# Binder replacements at the surface of a CopG domain protein

The target is the ribbon-helix-helix protein CopG domain-containing protein.

Target sequence: MAKQNKPRGKRDKCVKMYVTAEELSVLLESSGRAGLSLSTFARRVCLAMQVKSREDQQARRELLKINADLGRLGGLLKQALASGVDRHLIHTHLREIDRTRDLLKTRVKGMA

Starting binder sequence: KKKKKKKKKKKEEKKEKKELIKEVKKTMAEFRNLIKEFGDALKKEIKESKDPKDSKEERKSIKEFEKVLPKAEKELDKLEERIEKLEKV

The predicted pose of the binder on its target:
Amino acid sequence: MAKQNKPRGKRDKCVKMYVTAEELSVLLESSGRAGLSLSTFARRVCLAMQVKSREDQQARRELLKINADLGRLGGLLKQALASGVDRHLIHTHLREIDRTRDLLKTRVKGMA
Amino acid sequence: KKKKKKKKKKKEEKKEKKELIKEVKKTMAEFRNLIKEFGDALKKEIKESKDPKDSKEERKSIKEFEKVLPKAEKELDKLEERIEKLEKV
């Protein structure tokens, strides 16, 4: 896609960040490989980077944990099935757990 | 126009989240009922297994049930806590 030819705004605002010595070494190496000043490198990377919201990431993690809990419930039902108690009722609940897990997996995949 | 489309998408996502939570809560309620039915059935089997001719395998199956019930209750408690967290997000 062709780059838009607009006058660029004046760069007169400053952002500070504190880094460890190791982090600084990595930043200097990366900007050096790119042939950019450190400030130009950092600006371009940060502006190109898409950061998902904290709320969306938290929701995704909770859905994955719920899916894992349902998996453990399903395992417990399978243990009960091996004992021979009411196989039809147990199979019905196993199908409901699997259906709910499929809904969760689909929702999590749409969040990626 | 673009802002209006984004607002409609966010509303639809909130509705989908509420419907998913409802389905998980329904599954949890059904499983709690199943745990109660297993508990009642286990108490009945324990009374009947006091017959001295009961098989070793039947007593082993009853003991395995006793192990499953508290584990299932614990997992349901975790699910309730996670649902509460999800509702806040």
């Amino acid at each position: 896609m062709a780059k838009q030819n607009k006058p660029r705004g004046k760069r007169d605002k400053c952002v500070k960040m504190y880094v460890t010595a190791e982090e600084l070494s990595v930043l200097l190496e990366s900007s050096g490989r790119a042939g950019l000043s450190l400030s130009t490198f950092a600006r371009r990377v940060c502006l190109a980077m898409q950061v998902k919201s904290r709320e969306d990431q938290q929701a995704r993690r909770e859905l994955l944990k719920i899916n894992a809990d349902l998996g453990r419930l399903g395992g417990l039902l399978k243990q009960a099935l091996a004992s021979g108690v009411d196989r039809h009722l147990i199979h019905t609940h196993l199908r409901e757990i699997d259906r709910t897990r499929d809904l969760l997996k689909t929702r999590v995949k749409g969040m990626a | 126009k673009k802002k209006k489309k984004k607002k409609k998408k966010k509303k639809e996502e909130k509705k989908e989240k509420k419907e998913l939570i409802k389905e998980v809560k329904k599954t949890m309620a059904e499983f709690r009922n199943l745990i109660k039915e297993f508990g009642d059935a286990l108490k009945k089997e324990i009374k009947e297994s006091k017959d001295p001719k009961d098989s070793k395998e039947e007593r082993k199956s009853i003991k395995e049930f006793e192990k499953v019930l508290p584990k299932a209750e614990k997992e349901l408690d975790k699910l309730e806590e996670r649902i509460e967290k999800l509702e806040k997000v």

All structures and binding effects here are predictions from computer-modelled interfaces, not measurements.

## Variant 1

What does p.Leu20Phe + p.Val24Met + p.Val68Ile do to the starting baseline? Binder Leu20 rests against target Leu103, Leu104 and Arg107, Val24 against target Ile66, and Val68 against target Leu76 and Gln79.

Prediction: Affinity decreases, and no reliable binding arrangement emerges. All three side chains grow, so crowding is plausible, but none can be singled out.

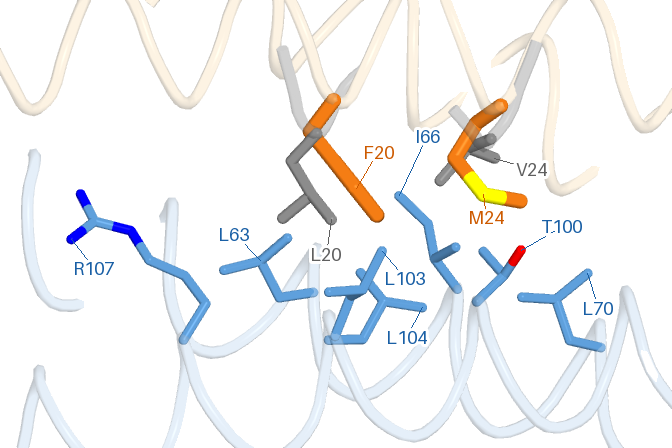
Binder p.Leu20Phe + p.Val24Met laid onto the earlier pose near target Ile66, Leu103, Leu104 and Arg107, with old side chains gray, new ones orange and target residues blue. Only one of the repeated predictions is pictured each time, with dashes for its possible hydrogen bonds; the text counts only contacts that most of the models share.

## Variant 2

How does the binder take p.Glu13Arg + p.Glu75Lys? Its Glu13 grazes target Arg107. Its Glu75 forms a salt bridge with target Arg72, touches Leu73 and lies near the like-charged Asp69.

Prediction: Affinity is about unchanged, though the modelled placement is uncertain. Reversing the charge at binder position 75 may simply swap which neighbor attracts and which repels.

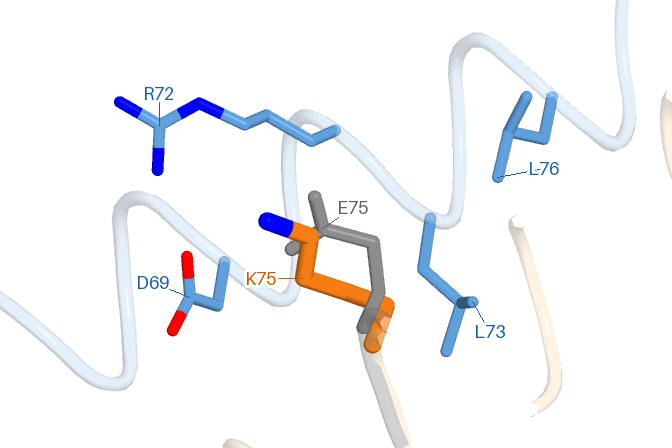
Binder p.Glu75Lys with target Asp69, Arg72, Leu73 and Leu76.

## Variant 3

What follows from p.Phe65Gln? The binder's ring, on its second helix, sits against target Ala80, Ser83 and Val85.

Prediction: This lone replacement decreases affinity and leaves the pose in doubt. In this baseline, polar glutamine may be a poor substitute for the ring's nonpolar contact.

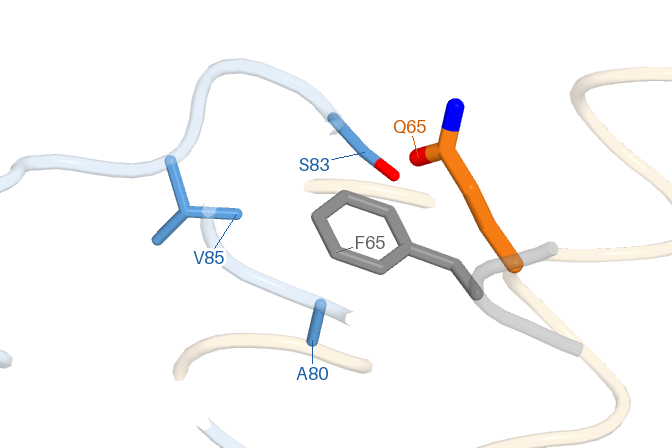
Binder p.Phe65Gln with target Ala80, Ser83 and Val85.

## Variant 4

What is the effect of p.Glu30Met + p.Lys71Arg? Binder Glu30 lies near the like-charged target Glu96, and binder Lys71 leans on target Leu76.

Prediction: Affinity holds steady. Met30 touches target His93 and Glu96, while Arg71 keeps the contact with target Leu76. Removing the apparent repulsion brings no net gain in this pair, and the baseline stays.

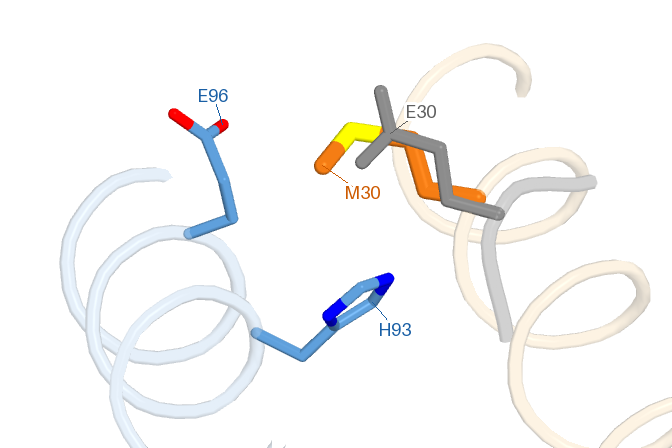
Binder p.Glu30Met with target His93 and Glu96.

## Variant 5

How does p.Glu37Leu + p.Ile83Arg + p.Val89Ala fare? Binder Glu37 brushes target Leu89, Ile83 meets target Ile66, and the terminal Val89 lies against target Glu55, Gln58 and Ala59.

Prediction: Affinity decreases, with no dependable pose. Placing a charge beside the target's nonpolar Ile66 could be costly, as could trimming the binder's last side chain.

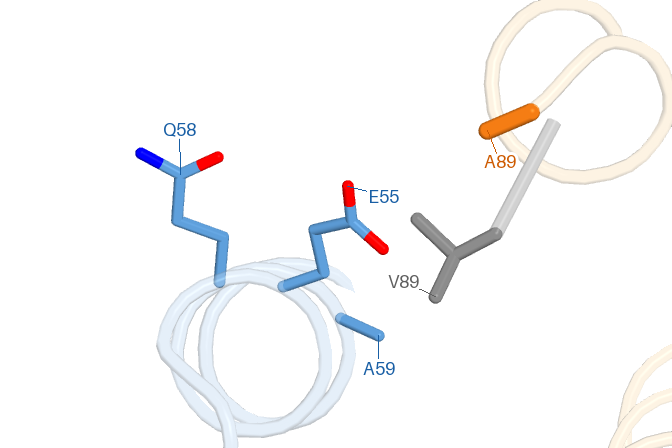
Binder p.Val89Ala with target Glu55, Gln58 and Ala59.

## Variant 6

What happens with p.Glu30Gln + p.Glu37Lys + p.Leu86Phe? Binder Glu30 is close to the acidic target Glu96, Glu37 skims target Leu89, and Leu86 contacts target Ala59 and Leu63.

Prediction: Affinity increases, making this the new baseline. Gln30 makes a backbone hydrogen bond with target His93. Lys37 forms a salt bridge with target Asp86 and rests on Leu89. Phe86 keeps the leucine's partners and also reaches target Ile66. Better charge matching and broader nonpolar contact may both contribute.

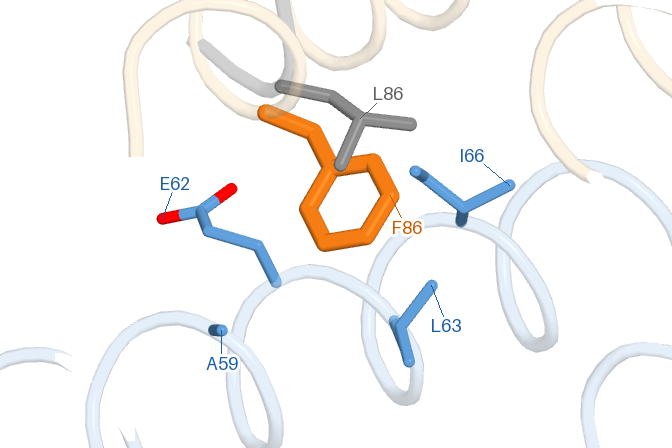
Binder p.Leu86Phe with target Ala59, Glu62, Leu63 and Ile66.

## Variant 7

What comes of p.Lys6Arg + p.Val24Phe + p.Lys26Ala? Binder Lys6 has no lasting target contact, Val24 touches target Ile66 and Thr100, and Lys26 sits near the like-charged target Arg99.

Prediction: Affinity is much the same, so the baseline stands. Phe24 reaches target Leu63, Ile66, Asn67, Leu104 and Val108, while Arg6 and Ala26 make no stable contact. The binder shifts, parting its Leu20 from target Leu103 and Leu104 and breaking its Glu23 salt bridge to target Arg99. Gains and losses seem to cancel.

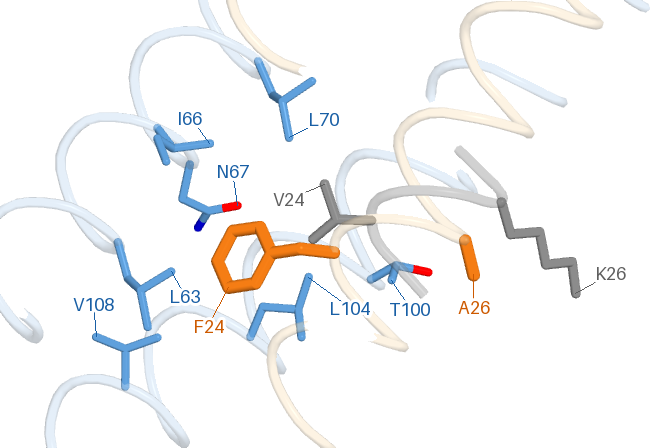
Binder p.Val24Phe + p.Lys26Ala with target residues including Leu63, Ile66, Thr100 and Leu104.

## Variant 8

How does the interface respond to p.Thr27Ala? Binder Thr27, on the first helix, touches target Ile97 and hydrogen bonds to Thr100.

Prediction: Affinity decreases, and the binder's position becomes uncertain. Alanine lacks both the hydroxyl and the branching methyl group, suggesting that threonine's mixed character suits this spot.

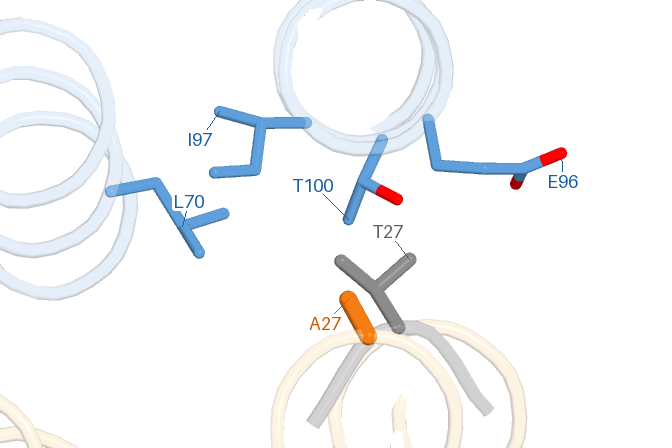
Binder p.Thr27Ala with target Leu70, Glu96, Ile97 and Thr100.

## Variant 9

What does p.Lys9Leu change? Binder Lys9, early in the first helix, has no consistent partner on the target.

Prediction: Affinity stays level, and the replacement is dropped. Leu9 finds no partner either, which probably explains the indifference. Elsewhere, binder Val24 loses touch with target Ile66.

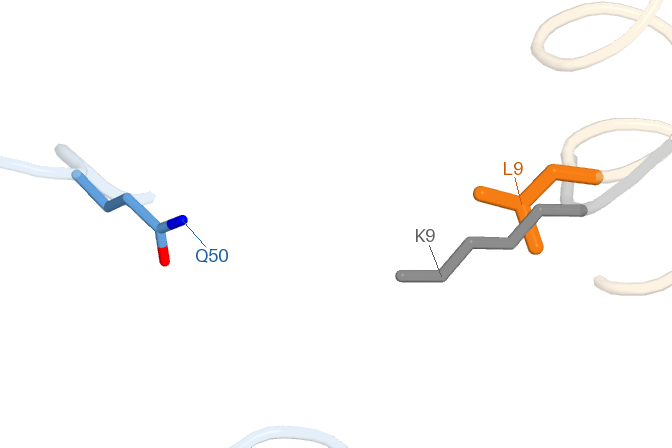
Binder p.Lys9Leu with target Gln50.

## Variant 10

Where does p.Val24Gly lead? Binder Val24 rests against target Ile66 and Thr100.

Prediction: Affinity decreases, and no trustworthy pose is found. Glycine removes the side chain and tends to loosen helices. Since phenylalanine is tolerated in variant 7, this position appears to need some bulk, though not necessarily valine.

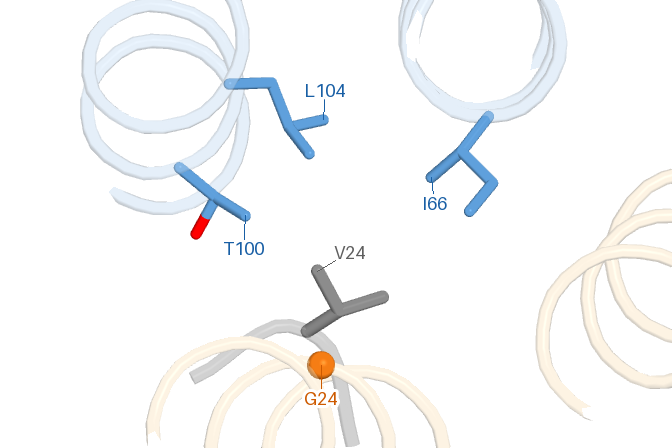
Binder p.Val24Gly laid onto the earlier pose, with target Ile66, Thr100 and Leu104.

## Variant 11

What results from p.Lys6Arg + p.Phe65Ala + p.Ile83Ala? Binder Lys6 is free of stable target contacts, Phe65 meets target Ser83 and Val85, and Ile83 meets target Ile66.

Prediction: Affinity shows no clear change, and the baseline remains. Arg6 stays unengaged, while Ala65 and Ala83 only graze target Ala80 and Ile66, respectively. The pose moves: binder Glu13 gains hydrogen bonds to target Ser53, Glu16 loses its salt bridge to target Arg107, and Leu20 leaves target Leu103 and Leu104. Repositioning may compensate for the smaller side chains, so Phe65 is not indispensable in every setting.

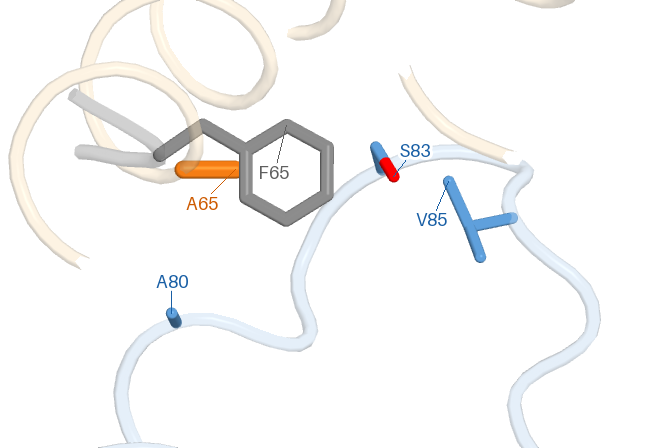
Binder p.Phe65Ala with target Ala80, Ser83 and Val85.

## Variant 12

What does p.Leu34Pro + p.Ala41Met + p.Ala72Ile bring? Binder Leu34 nestles against target Leu77, Leu89 and His93. Binder Ala41 has no regular contact, and Ala72 lightly touches target Leu73 and Leu76.

Prediction: The variant decreases affinity and lacks a reliable pose. Proline could disrupt the first helix while giving up leucine's contacts, and isoleucine may crowd position 72.

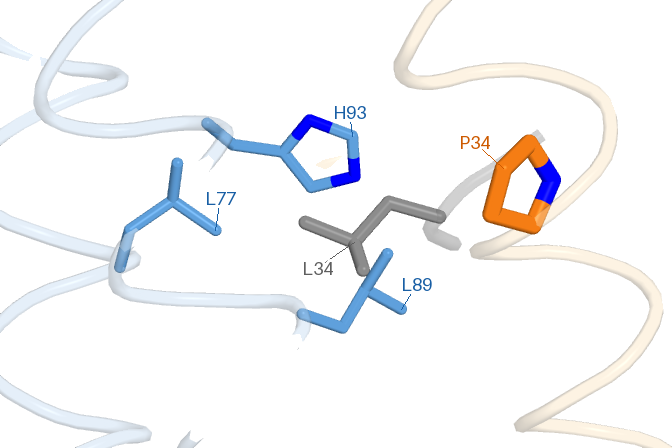
Binder p.Leu34Pro with target Leu77, Leu89 and His93.

## Variant 13

How does p.Leu34Val + p.Ala72Leu + p.Arg82Glu compare with the baseline? Binder Leu34 contacts target Leu77, Leu89 and His93, and Ala72 skims target Leu73 and Leu76. Binder Arg82 forms a salt bridge with target Asp69 and touches Lys65 and Ile66, with the positive charges of target Lys65 and Arg72 nearby.

Prediction: Affinity decreases, and the arrangement is doubtful. Like variant 12, this one loses Leu34 and enlarges Ala72, so either may be responsible. Glu82 could also repel target Asp69.

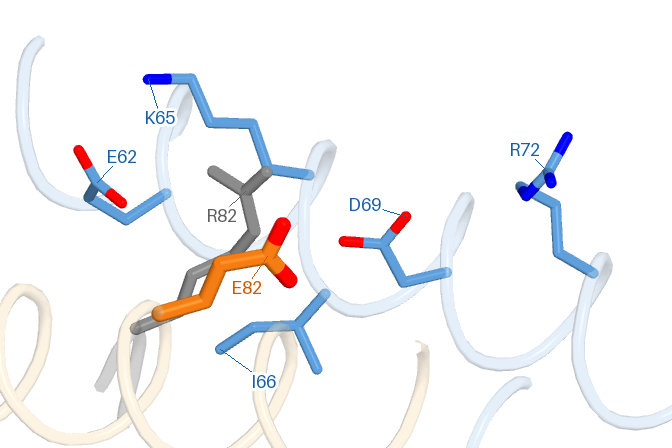
Binder p.Arg82Glu with target Glu62, Lys65, Ile66, Asp69 and Arg72.

## Variant 14

What is expected of p.Lys9Ser + p.Glu13Tyr + p.Glu64Phe? Binder Lys9 has no steady partner, Glu13 makes a backbone hydrogen bond with target Arg107, and Glu64 brushes target Gln79.

Prediction: Affinity increases, and all three replacements enter the baseline. Phe64 lies against target Gln79, Ala80 and Ser83, while binder Ser61 loses contact with that serine. Tyr13 just reaches target Ala59 and Met111, and Ser9 stays unengaged. The new ring at position 64 is a plausible contributor, but it is not tested alone.

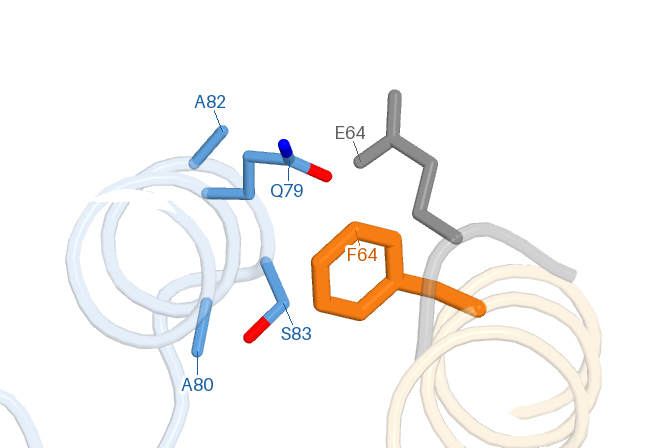
Binder p.Glu64Phe with target Gln79, Ala80, Ala82 and Ser83.

## Variant 15

What happens under p.Tyr13Arg + p.Phe65Arg? Binder Tyr13 makes glancing contact with target Ala59 and Met111, and Phe65 rests on target Ala80 and Val85.

Prediction: The pair increases affinity and becomes the baseline. Arg13 makes a backbone hydrogen bond with target Arg107, while Arg65 has no persistent target contact. These contacts do not readily explain the gain. Binder Phe64, absent in variant 3, may make the neighboring ring easier to spare.

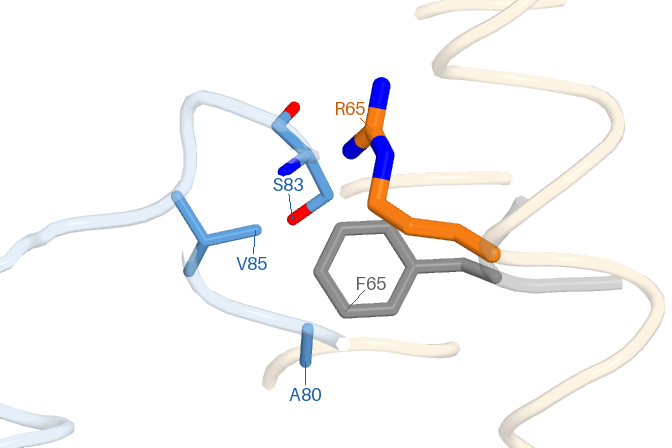
Binder p.Phe65Arg with target Ala80, Ser83 and Val85.

## Variant 16

What effect does p.Glu16Gln + p.Phe31Trp + p.Glu75Gln have? Binder Glu16 forms a salt bridge with target Arg107, and Phe31 sits against target Leu73, Leu77 and Ile97. Binder Glu75 pairs with target Arg72, touches Leu73 and Leu76, and lies near Asp69.

Prediction: Affinity decreases, so the baseline is kept. Gln16 hydrogen bonds to target Arg107, and Gln75 to target Asp69 while touching Arg72 and Leu73. Trp31 meets the same partners as phenylalanine. Losing the salt bridges or fitting a larger ring could be the cost, although variant 2 suggests that Glu75 is not essential.

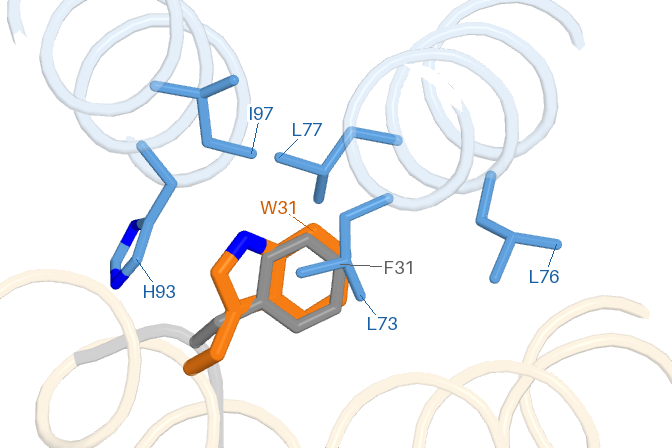
Binder p.Phe31Trp with target Leu73, Leu76, Leu77, His93 and Ile97.

## Variant 17

How does p.Arg82Asn play out? Binder Arg82 touches target Lys65 and Ile66 and forms a salt bridge with Asp69, close to the like charges of target Lys65 and Arg72.

Prediction: Affinity increases, and the replacement is kept. Asn82 hydrogen bonds to target Asp69 and still touches Lys65, while binder Val89 gains contact with target Ala59. A neutral amide probably suits this patch of mixed charges, keeping a polar link without the repulsion that arginine or glutamate would face.

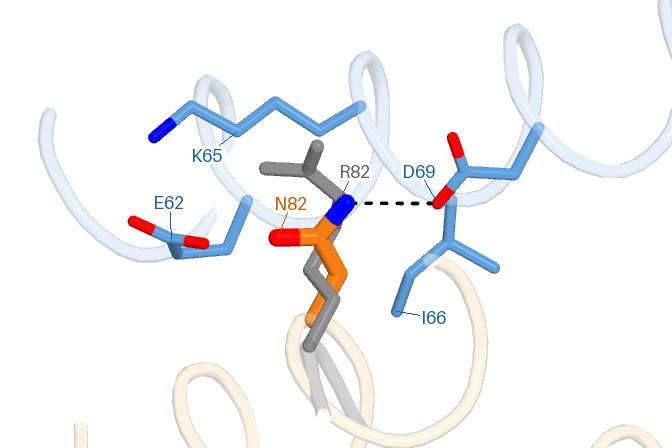
Binder p.Arg82Asn with target Glu62, Lys65, Ile66 and Asp69.

## The final design

Variant 17 is the best overall, with a confidently modelled interface and a large increase in predicted affinity over the start. It carries p.Lys9Ser + p.Glu13Arg + p.Glu30Gln + p.Glu37Lys + p.Glu64Phe + p.Phe65Arg + p.Arg82Asn + p.Leu86Phe.

Final binder sequence: KKKKKKKKSKKERKKEKKELIKEVKKTMAQFRNLIKKFGDALKKEIKESKDPKDSKEERKSIKFREKVLPKAEKELDKLEENIEKFEKV

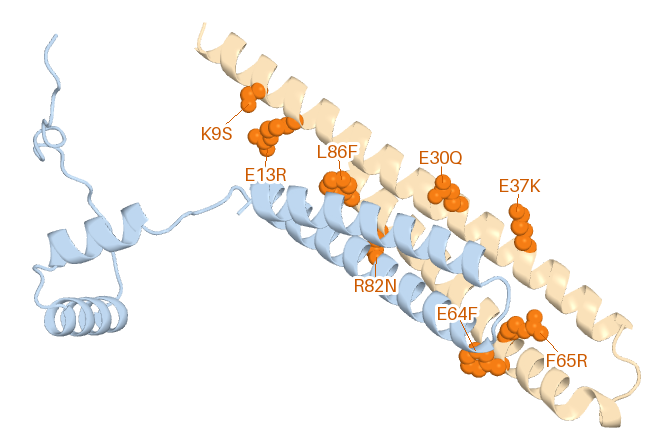
The final complex, with the target pale blue, the binder pale orange and side chains that differ from the start as orange spheres.

## What does this target want from a binder?

The predictions favor nonpolar side chains along both binder helices. On the first, Leu20 covers target Leu63, Leu103 and Leu104, Phe31 and Leu34 cover the patch around target Leu77, and Phe38 meets target Ile90. On the second, Val68 meets target Leu76, Leu76 meets target Leu73, and Leu79 and Ile83 meet target Ile66. Rings at binder positions 64 and 86, facing target Gln79 and the Ala59 to Ile66 stretch, arrive in favored combinations.

Among polar residues, single replacements support binder Thr27 opposite target Thr100 and neutral Asn82 opposite target Asp69. Binder Glu23 and Glu75 retain salt bridges to target Arg99 and Arg72, though their individual value is unproven.

The predictions disfavor stripping the side chain at binder position 24 or the hydroxyl and methyl at 27. With less certainty, they argue against proline or valine at 34, a larger residue at 72, arginine at 83 and glutamate at 82. Extra contacts alone do not promise higher predicted affinity, especially when they shift the binder away from existing partners.